# Recognition of a SAP domain-containing protein by a nanobody

The target is a SAP domain-containing protein from Dothideomycetes, possibly just one domain of it: MAPTPSTTPSKTTNTTPKVPASSAASPGKEEIKDRLNRQENRTKAVNTNNIARVTNSQLTSADEKLQPLYSLKTNRPLDNFPPTAKNISRLSDIQLDAMLSGLEADRTGSKEQKVERLRMHLGLKPNPP

The starting binder is a nanobody (VHH): QVQLVETGGGLVQPGGSLRLSCAASGFTFSEYSFGWARQVPGKGLEWVSYIDIESDEFYQDSVKGRFTISRDNAKSTVYLQMNSLKPEDTAVYYCATGLNFATGNDATASWGQGTQVTVSS

Backbone model:
């Protein structure tokens, strides 16, 4: 029987322990190390994504291979990253939401709005309506 | 040699509940994201739910509020709790993980053999 993760796992903005739980002690050595690791991962991913965005902005065809973006959460390539700009419109809502979440980007709106938001993060020009 | 084995399917009346399990082996479970997809008769394969390595949960609109995905890293198992089931939820349900993070849609995810869920009065 799986434990009940319904106690607000990743959905509560729990990116840093700003307020300890009422029963929690001060952050320990391991908690501080974990926070530093997450910050380092985020910084590396931001730098990687800035470079990728510049490379992608220079593409002239939707059939050219995209430089992948990395998750700000993990500093690893985004899951199910589309190989070309042509493939972006074929992503499902779940795939778009997961990618936008990994980029710490807004996940609201229609599928079309999410596609344009992802294109902006990739460094691509907006699709005409 | 990644292996995913789904269990928990069956026949249930509308409004009923089922809990699917996906037991994973052959890899470091905590480093992977997982999803549930389903094959509805007469339609293609569609994603139902997804859970990443930080346990962020994602759902298709038609199942939000009724289905809950979860993971237990200690047991190397992913779950899909399905409540308030409707006949349109009838499908073969597959557990999947994306092992090739950098390749995008060309990556071959690892899939289980599937478990049948039938919602019928």
């Amino acid at each position: 029987m799986a434990p009940t993760p319904s106690t607000t796992p990743s959905k509560t903005t729990n990116t840093t322990p700003k307020v300890p739980a009422s029963s929690a002690a001060s952050p320990g050595k391991e908690e501080i190390k974990d926070r530093l690791n997450r910050q380092e991962n985020r910084t590396k991913a931001v730098n990687t994504n800035n470079i990728a965005r510049v490379t992608n902005s220079q593409l002239t065809s939707a059939d050219e291979k995209l430089q992948p973006l990395y998750s700000l959460k993990t500093n690893r390539p985004l899951d199910n990253f589309p190989p070309t700009a042509k493939n972006i419109s074929r992503l499902s809502d779940i795939q778009l939401d997961a990618m936008l979440s990994g980029l710490e980007a807004d996940r609201t709106g229609s599928k079309e709005q999410k596609v344009e938001r992802l294109r902006m993060h990739l460094g691509l020009k907006p699709n005409p309506p | 040699q990644v292996q995913l084995v789904e269990t928990g399917g069956g026949l249930v009346q509308p409004g009923g509940s089922l809990r699917l399990s996906c037991a994973a082996s052959g890899f470091t479970f905590s480093e992977y994201s997982f999803g549930w997809a389903r094959q509805v008769p007469g339609k293609g394969l569609e994603w139902v739910s997804y859970i990443d390595i930080e346990s962020d949960e994602f759902y298709q609109d038609s199942v939000k509020g009724r289905f809950t995905i979860s993971r237990d890293n200690a047991k190397s198992t992913v779950y899909l709790q399905m409540n308030s089931l409707k006949p349109e939820d009838t499908a073969v349900y597959y557990c999947a993980t994306g092992l090739n993070f950098a390749t995008g849609n060309d990556a071959t995810a690892s899939w289980g053999q599937g478990t049948q869920v039938t919602v019928s009065s």

Residues are numbered sequentially along each chain, not by an antibody scheme. All structures and outcomes here are computed predictions, untested by experiment.

The site combines a polar loop with a helical face. On the target's loop, Lys73 forms salt bridges with binder Asp52 and Asp56, Thr74 meets binder Ile53, and Asp79 hydrogen-bonds to binder Ser33 and Tyr50. On the helical face, binder Trp47, Tyr50 and Phe58 together cover target Ile94, Gln95, Asp97, Ala98 and Ser101, with Phe58 also reaching target Arg107.

Each design applies one or more swaps to the baseline, the best binder so far, and is compared with it.

## CDR3 and the helical face

The first design is Asn100Thr, at a CDR3 position with no steady target contact. Predicted binding is improved, and this becomes the baseline. The nanobody shifts its pose, and Thr100 grazes target Asn80 and Phe81. Such light contact hardly explains the gain; the β-branched side chain may instead influence how CDR3 sits.

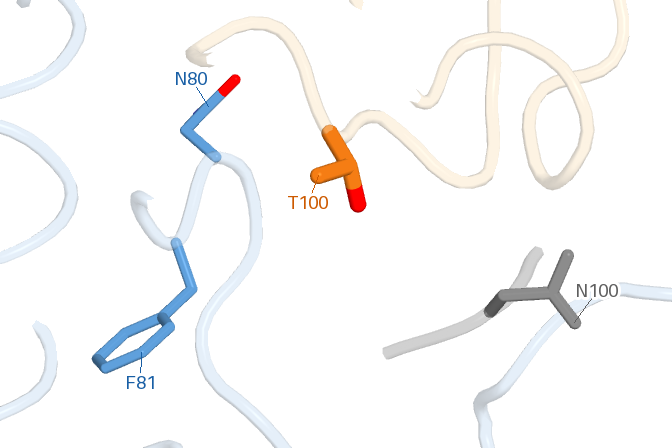
Asn100Thr beside target Asn80 and Phe81, with the old side chain gray, the new one orange and target residues blue. Each close-up shows one of several predicted models, with close polar atoms joined by dashes; a bond that most other predictions lack is treated as absent in the text.

Phe58His changes the CDR2 ring that now rests on target Ile94, Asp97, Ala98 and Ser101. The variant is modelled as a far worse binder than the baseline. It cannot be placed reliably on the target, perhaps because the smaller, more polar imidazole is a poor cover for the helix surface.

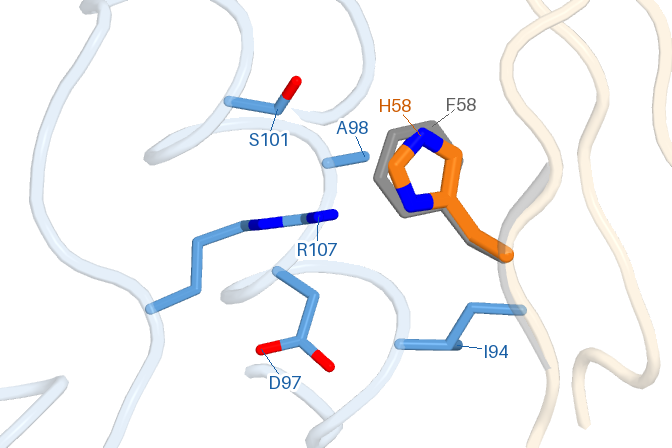
Phe58His laid onto the baseline pose, with target Ile94, Asp97, Ala98, Ser101 and Arg107.

Phe58Lys offers the same helical patch a flexible, positively charged side chain. Computed binding strength is far lower than for the baseline, and no dependable pose emerges. Lysine could in principle pair with target Asp97, but that apparently cannot replace a flat, nonpolar face.

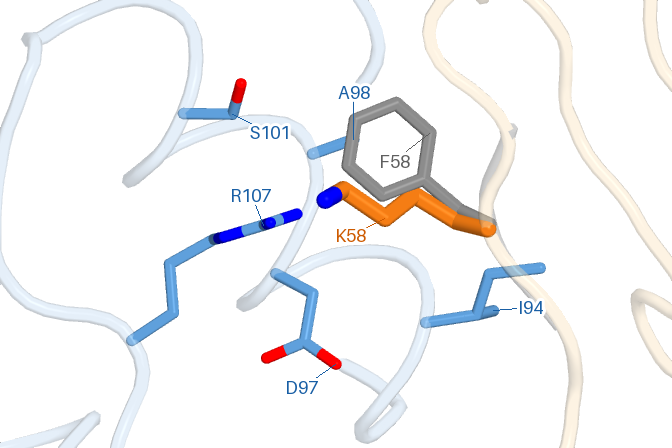
Phe58Lys laid onto the baseline pose, near target Ile94, Asp97, Ala98 and Ser101.

Ala102His enlarges a CDR3 residue that only brushes target Gln95. Predicted binding is preserved, and the baseline keeps alanine. His102 finds no steady partner, while binder Gln60 takes over from Phe58 in touching target Ile94. Position 102 seems to contribute little.

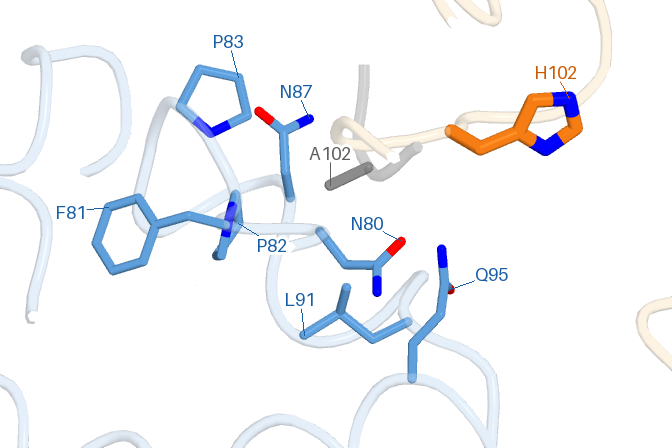
Ala102His with target residues including Asn80, Phe81, Leu91 and Gln95.

## CDR1 and CDR2 along the loop and helix

Ile53Val removes one carbon from the CDR2 side chain lying against target Thr74. The variant is predicted to be a better binder than the baseline and is carried forward with Thr100. Val53 still lies against that threonine, so the contacts do not explain the difference, although a compact residue may fit more easily.

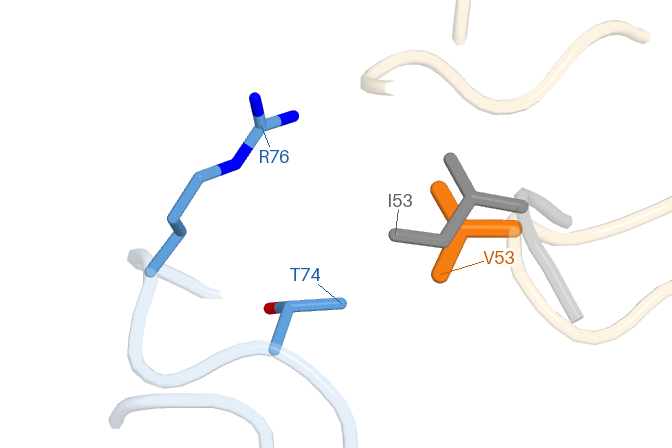
Ile53Val beside target Thr74 and Arg76.

Tyr32Pro replaces a CDR1 ring in marginal contact with target Arg76. Modelled binding strength seems level with the baseline, which stays as it is. Pro32 makes no lasting contact, and binder Tyr50 loses its packing against target Ile94. The ring at position 32 appears dispensable.

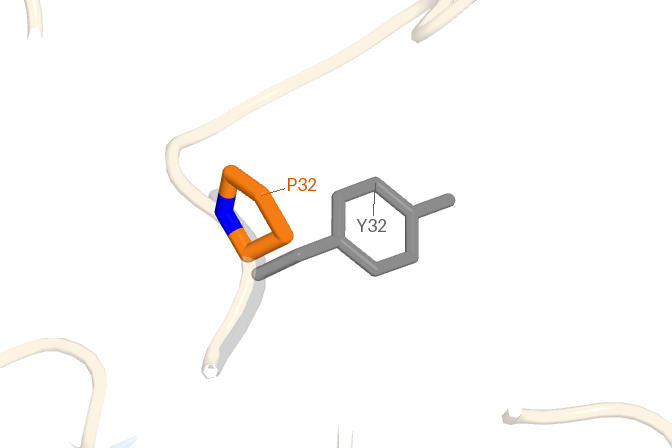
Tyr32Pro, with no target residue close enough to be drawn.

Glu31Ile + Asp52Glu + Phe58Val + Leu99Lys alters all three CDRs. In the baseline, Glu31 and Asp52 form salt bridges with target Arg76 and Lys73, respectively. Phe58 covers target Asp97, Ala98, Ser101 and Arg107, and Leu99 touches target Asn80 and Gln95. Predicted binding is severely impaired, with no credible pose. Losing both an acid and an aromatic ring is a plausible cause, but no single swap can be blamed.

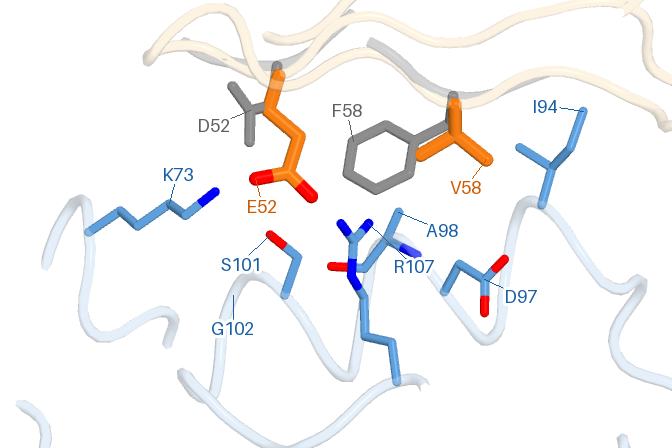
Phe58Val and Asp52Glu laid onto the baseline pose, with target Lys73, Asp97, Ala98, Ser101 and Arg107.

Val53Met lengthens the side chain next to target Thr74. The variant is expected to be a worse binder than the baseline. Met53 keeps that contact and also reaches target Arg76, so touching more of the target need not help. Together with the isoleucine result, this suggests a preference for a short side chain.

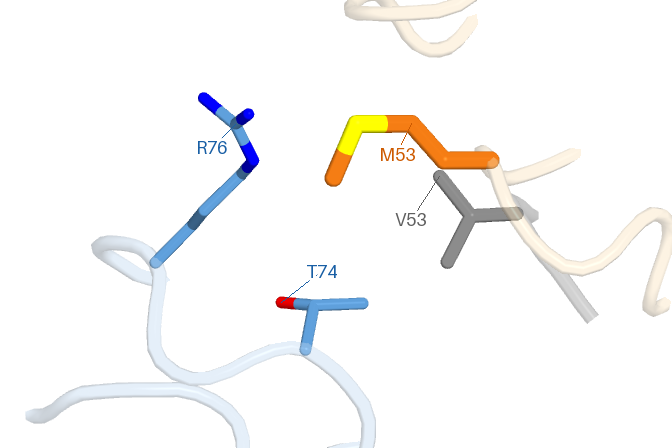
Val53Met beside target Thr74 and Arg76.

Phe58Tyr adds a hydroxyl to the ring over target Asp97, Ala98, Ser101 and Arg107. Computed binding strength is lower than for the baseline. Tyr58 hydrogen-bonds to target Ser101 but no longer meets Arg107. Elsewhere, binder Tyr50 leaves target Ile94, and binder Phe101 gains a backbone hydrogen bond to target Asn80. The new polar contacts apparently do not repay the lost packing.

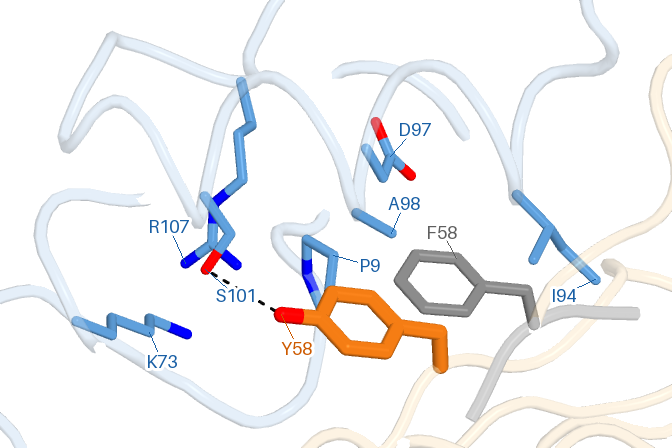
Phe58Tyr among target Ile94, Asp97, Ala98, Ser101 and Arg107.

## Around target Arg76, Asp79 and Asn80

Leu99Tyr puts a phenol ring in CDR3, where leucine touches target Asn80 and Gln95. Binding is predicted to be impaired. The pose moves, and Tyr99 has no steady contact. Its shape or its hydroxyl may be hard to accommodate in this version of the loop.

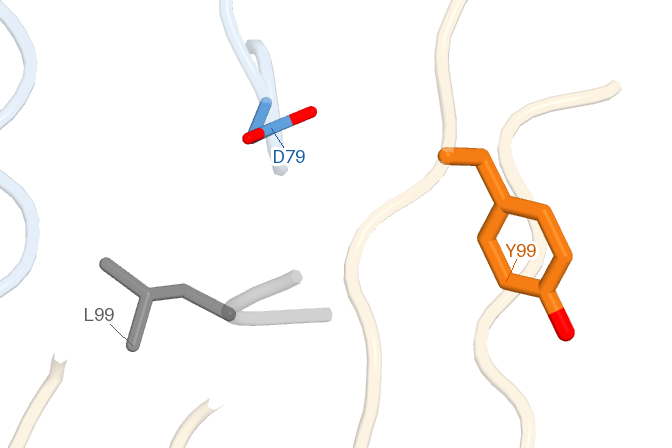
Leu99Tyr near target Asp79.

Glu31Trp replaces the CDR1 acid that holds target Arg76 through a salt bridge and a backbone hydrogen bond. The variant is modelled as a much worse binder than the baseline. The backbone bond survives but the salt bridge is gone, so the lost charge, the added bulk or both probably account for the drop.

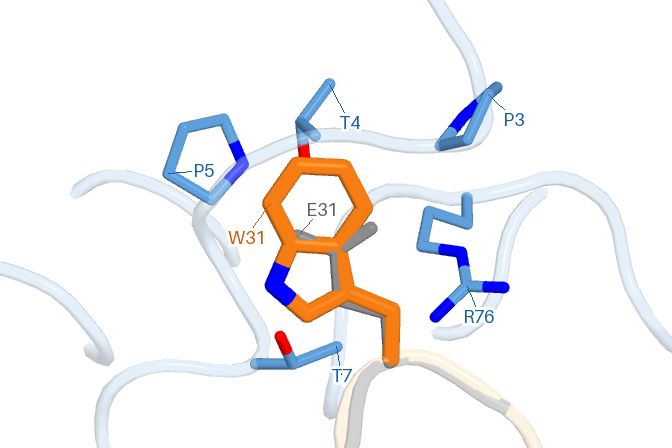
Glu31Trp with target Arg76, Pro3, Thr4, Pro5 and Thr7.

Thr100Val exchanges a hydroxyl for a methyl group on a residue that skims target Asn80. Predicted binding strength is about level with the baseline, and threonine stays. The pose shifts, leaving Val100 without a steady partner. The similar outcomes suggest that the shared branched shape matters more than the hydroxyl.

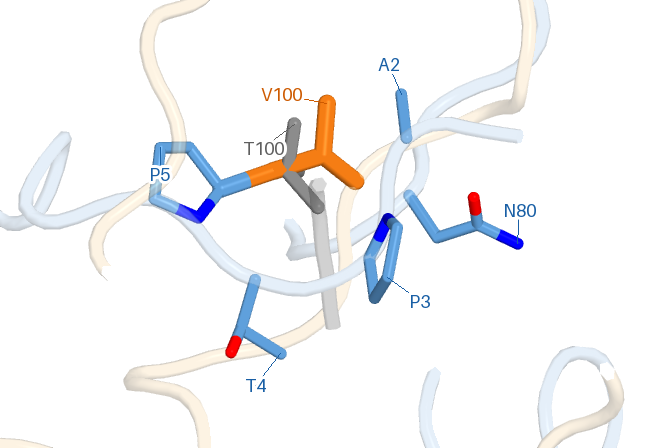
Thr100Val with target Asn80 and the stretch from Ala2 to Pro5.

Gly98Leu adds a side chain where CDR3 lightly touches target Asp79. Computed binding is greatly impaired, and the complex has no trustworthy arrangement. Leucine may disturb the loop's conformation among its present neighbours, though this does not show that only glycine fits.

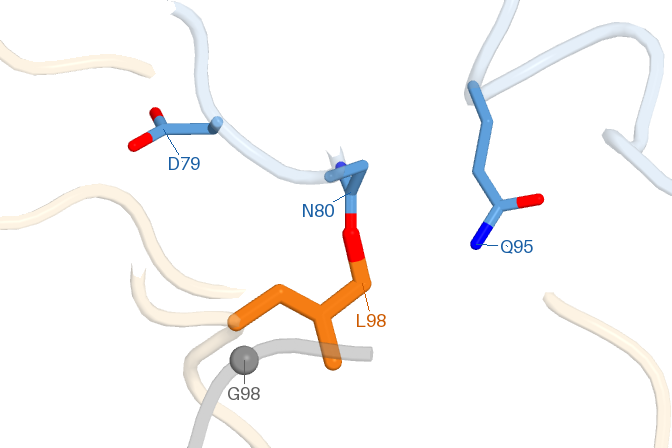
Gly98Leu with target Asp79, Asn80 and Gln95.

## CDR2 between Asp79 and the helix

Tyr50Trp changes a residue that spans both parts of the site, hydrogen-bonding to target Asp79 while resting on Ile94 and Ala98. The variant is predicted to be a far worse binder than the baseline. In a shifted pose, Trp50 merely leans on target Asp79, without the hydrogen bond or the helix contacts. Tyrosine probably has the geometry to serve both surfaces at once.

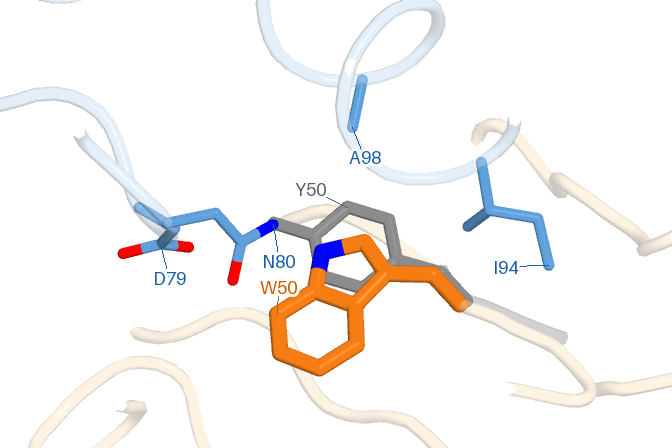
Tyr50Trp with target Asp79, Asn80, Ile94 and Ala98.

Tyr50Met + Glu54Asp + Phe58Ile + Tyr59Gly reworks CDR2. Besides the helix-covering rings at 50 and 58, it replaces Glu54, which lies against target Lys73, and Tyr59, which grazes target Ile94. Expected binding strength is far below the baseline's, and no reliable pose is found. Stripping out the aromatic surface is a likely cause, though the swaps' effects cannot be separated.

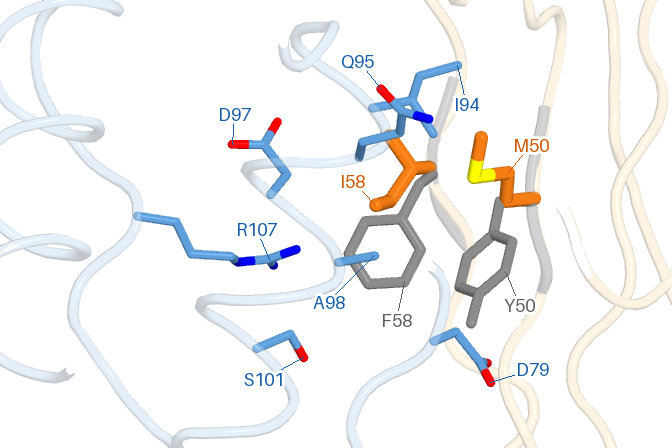
Phe58Ile and Tyr50Met laid onto the baseline pose, with target Asp79, Ile94, Asp97, Ala98 and Ser101.

Phe58Gln substitutes a neutral amide for the ring on target Asp97, Ala98, Ser101 and Arg107. Predicted binding is severely impaired, and the binder's placement becomes uncertain. As with histidine and lysine, a polar side chain seems unable to stand in for the phenyl ring; tyrosine, which retains it, costs least.

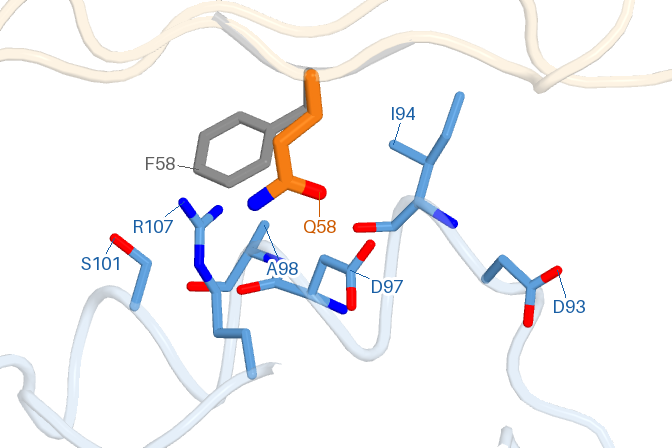
Phe58Gln laid onto the baseline pose, near target Ile94, Asp97, Ala98, Ser101 and Arg107.

## CDR1 and CDR3 at the target loop

Tyr32Asn + Gly98His + Leu99Phe + Phe101Tyr combines one CDR1 swap with three in CDR3. In the baseline, Tyr32 and Gly98 brush target Arg76 and Asp79, respectively, Leu99 touches target Asn80 and Gln95, and Phe101 has no steady partner. The variant is modelled as a far better binder than the baseline, and all four swaps are kept.

Phe99 now lies against target Asp79 and Asn80 and makes a backbone-to-backbone hydrogen bond with the latter. Tyr101 extends along target Asn80, Phe81, Pro82 and Pro83. Binder Asn32 and His98 make no steady contact, and binder Trp47 loses target Gln95. Aromatic rings generally pack well against proline and phenylalanine, so this new surface plausibly underlies the gain, but no swap is isolated. Given the results of Gly98Leu and Leu99Tyr, the exact side chain, its neighbours or both seem to matter.

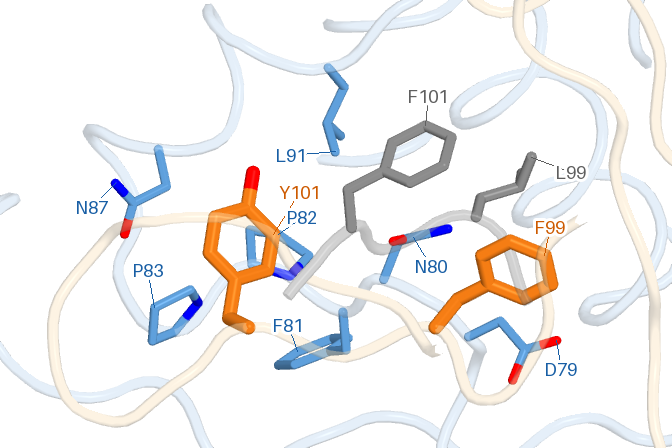
Phe101Tyr and Leu99Phe with target Asp79, Asn80, Phe81, Pro82 and Pro83.

## The whole interface

The best design overall carries Tyr32Asn + Ile53Val + Gly98His + Leu99Phe + Asn100Thr + Phe101Tyr. It is predicted to bind far better than the starting nanobody, and its interface is modelled with confidence.

Its sequence is: QVQLVETGGGLVQPGGSLRLSCAASGFTFSENSFGWARQVPGKGLEWVSYIDVESDEFYQDSVKGRFTISRDNAKSTVYLQMNSLKPEDTAVYYCATHFTYATGNDATASWGQGTQVTVSS

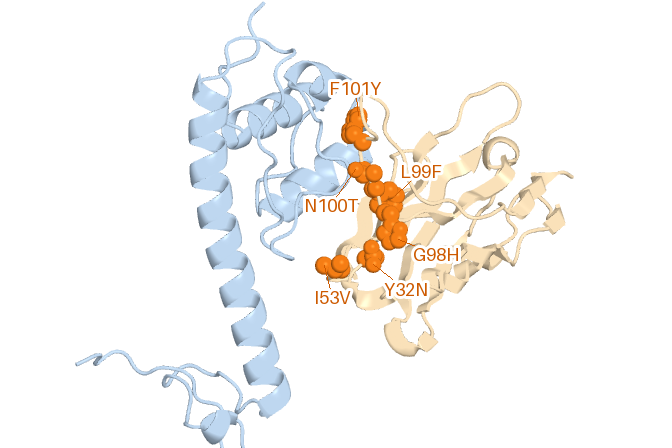
The final complex, with the target pale blue, the binder pale orange and side chains that differ from the start as orange spheres.

On the target's helical face, the predictions favor keeping the original rings. Binder position 58 is best served by phenylalanine, and position 50 by a tyrosine that links target Asp79 to Ile94 and Ala98. Binder Ser33 and Gln60 add contacts with target Asp79 and Ile94, respectively.

Along the basic part of the target loop, they favor acids and a compact nonpolar residue: binder Asp52 and Asp56 at target Lys73, though neither is varied alone, and Val53 at target Thr74. Binder Glu31 is much preferred to tryptophan beside target Arg76, although only its backbone hydrogen bond persists in the final complex.

For the target stretch from Asp79 to Pro83, they favor aromatic Phe99 and Tyr101 in the binder, as part of a set with Asn32 and His98. A small β-branched residue appears to suit position 100.

The predictions argue against polar or charged residues at binder position 58, tryptophan at 31 or 50, methionine at 53, and Gly98Leu or Leu99Tyr as lone swaps.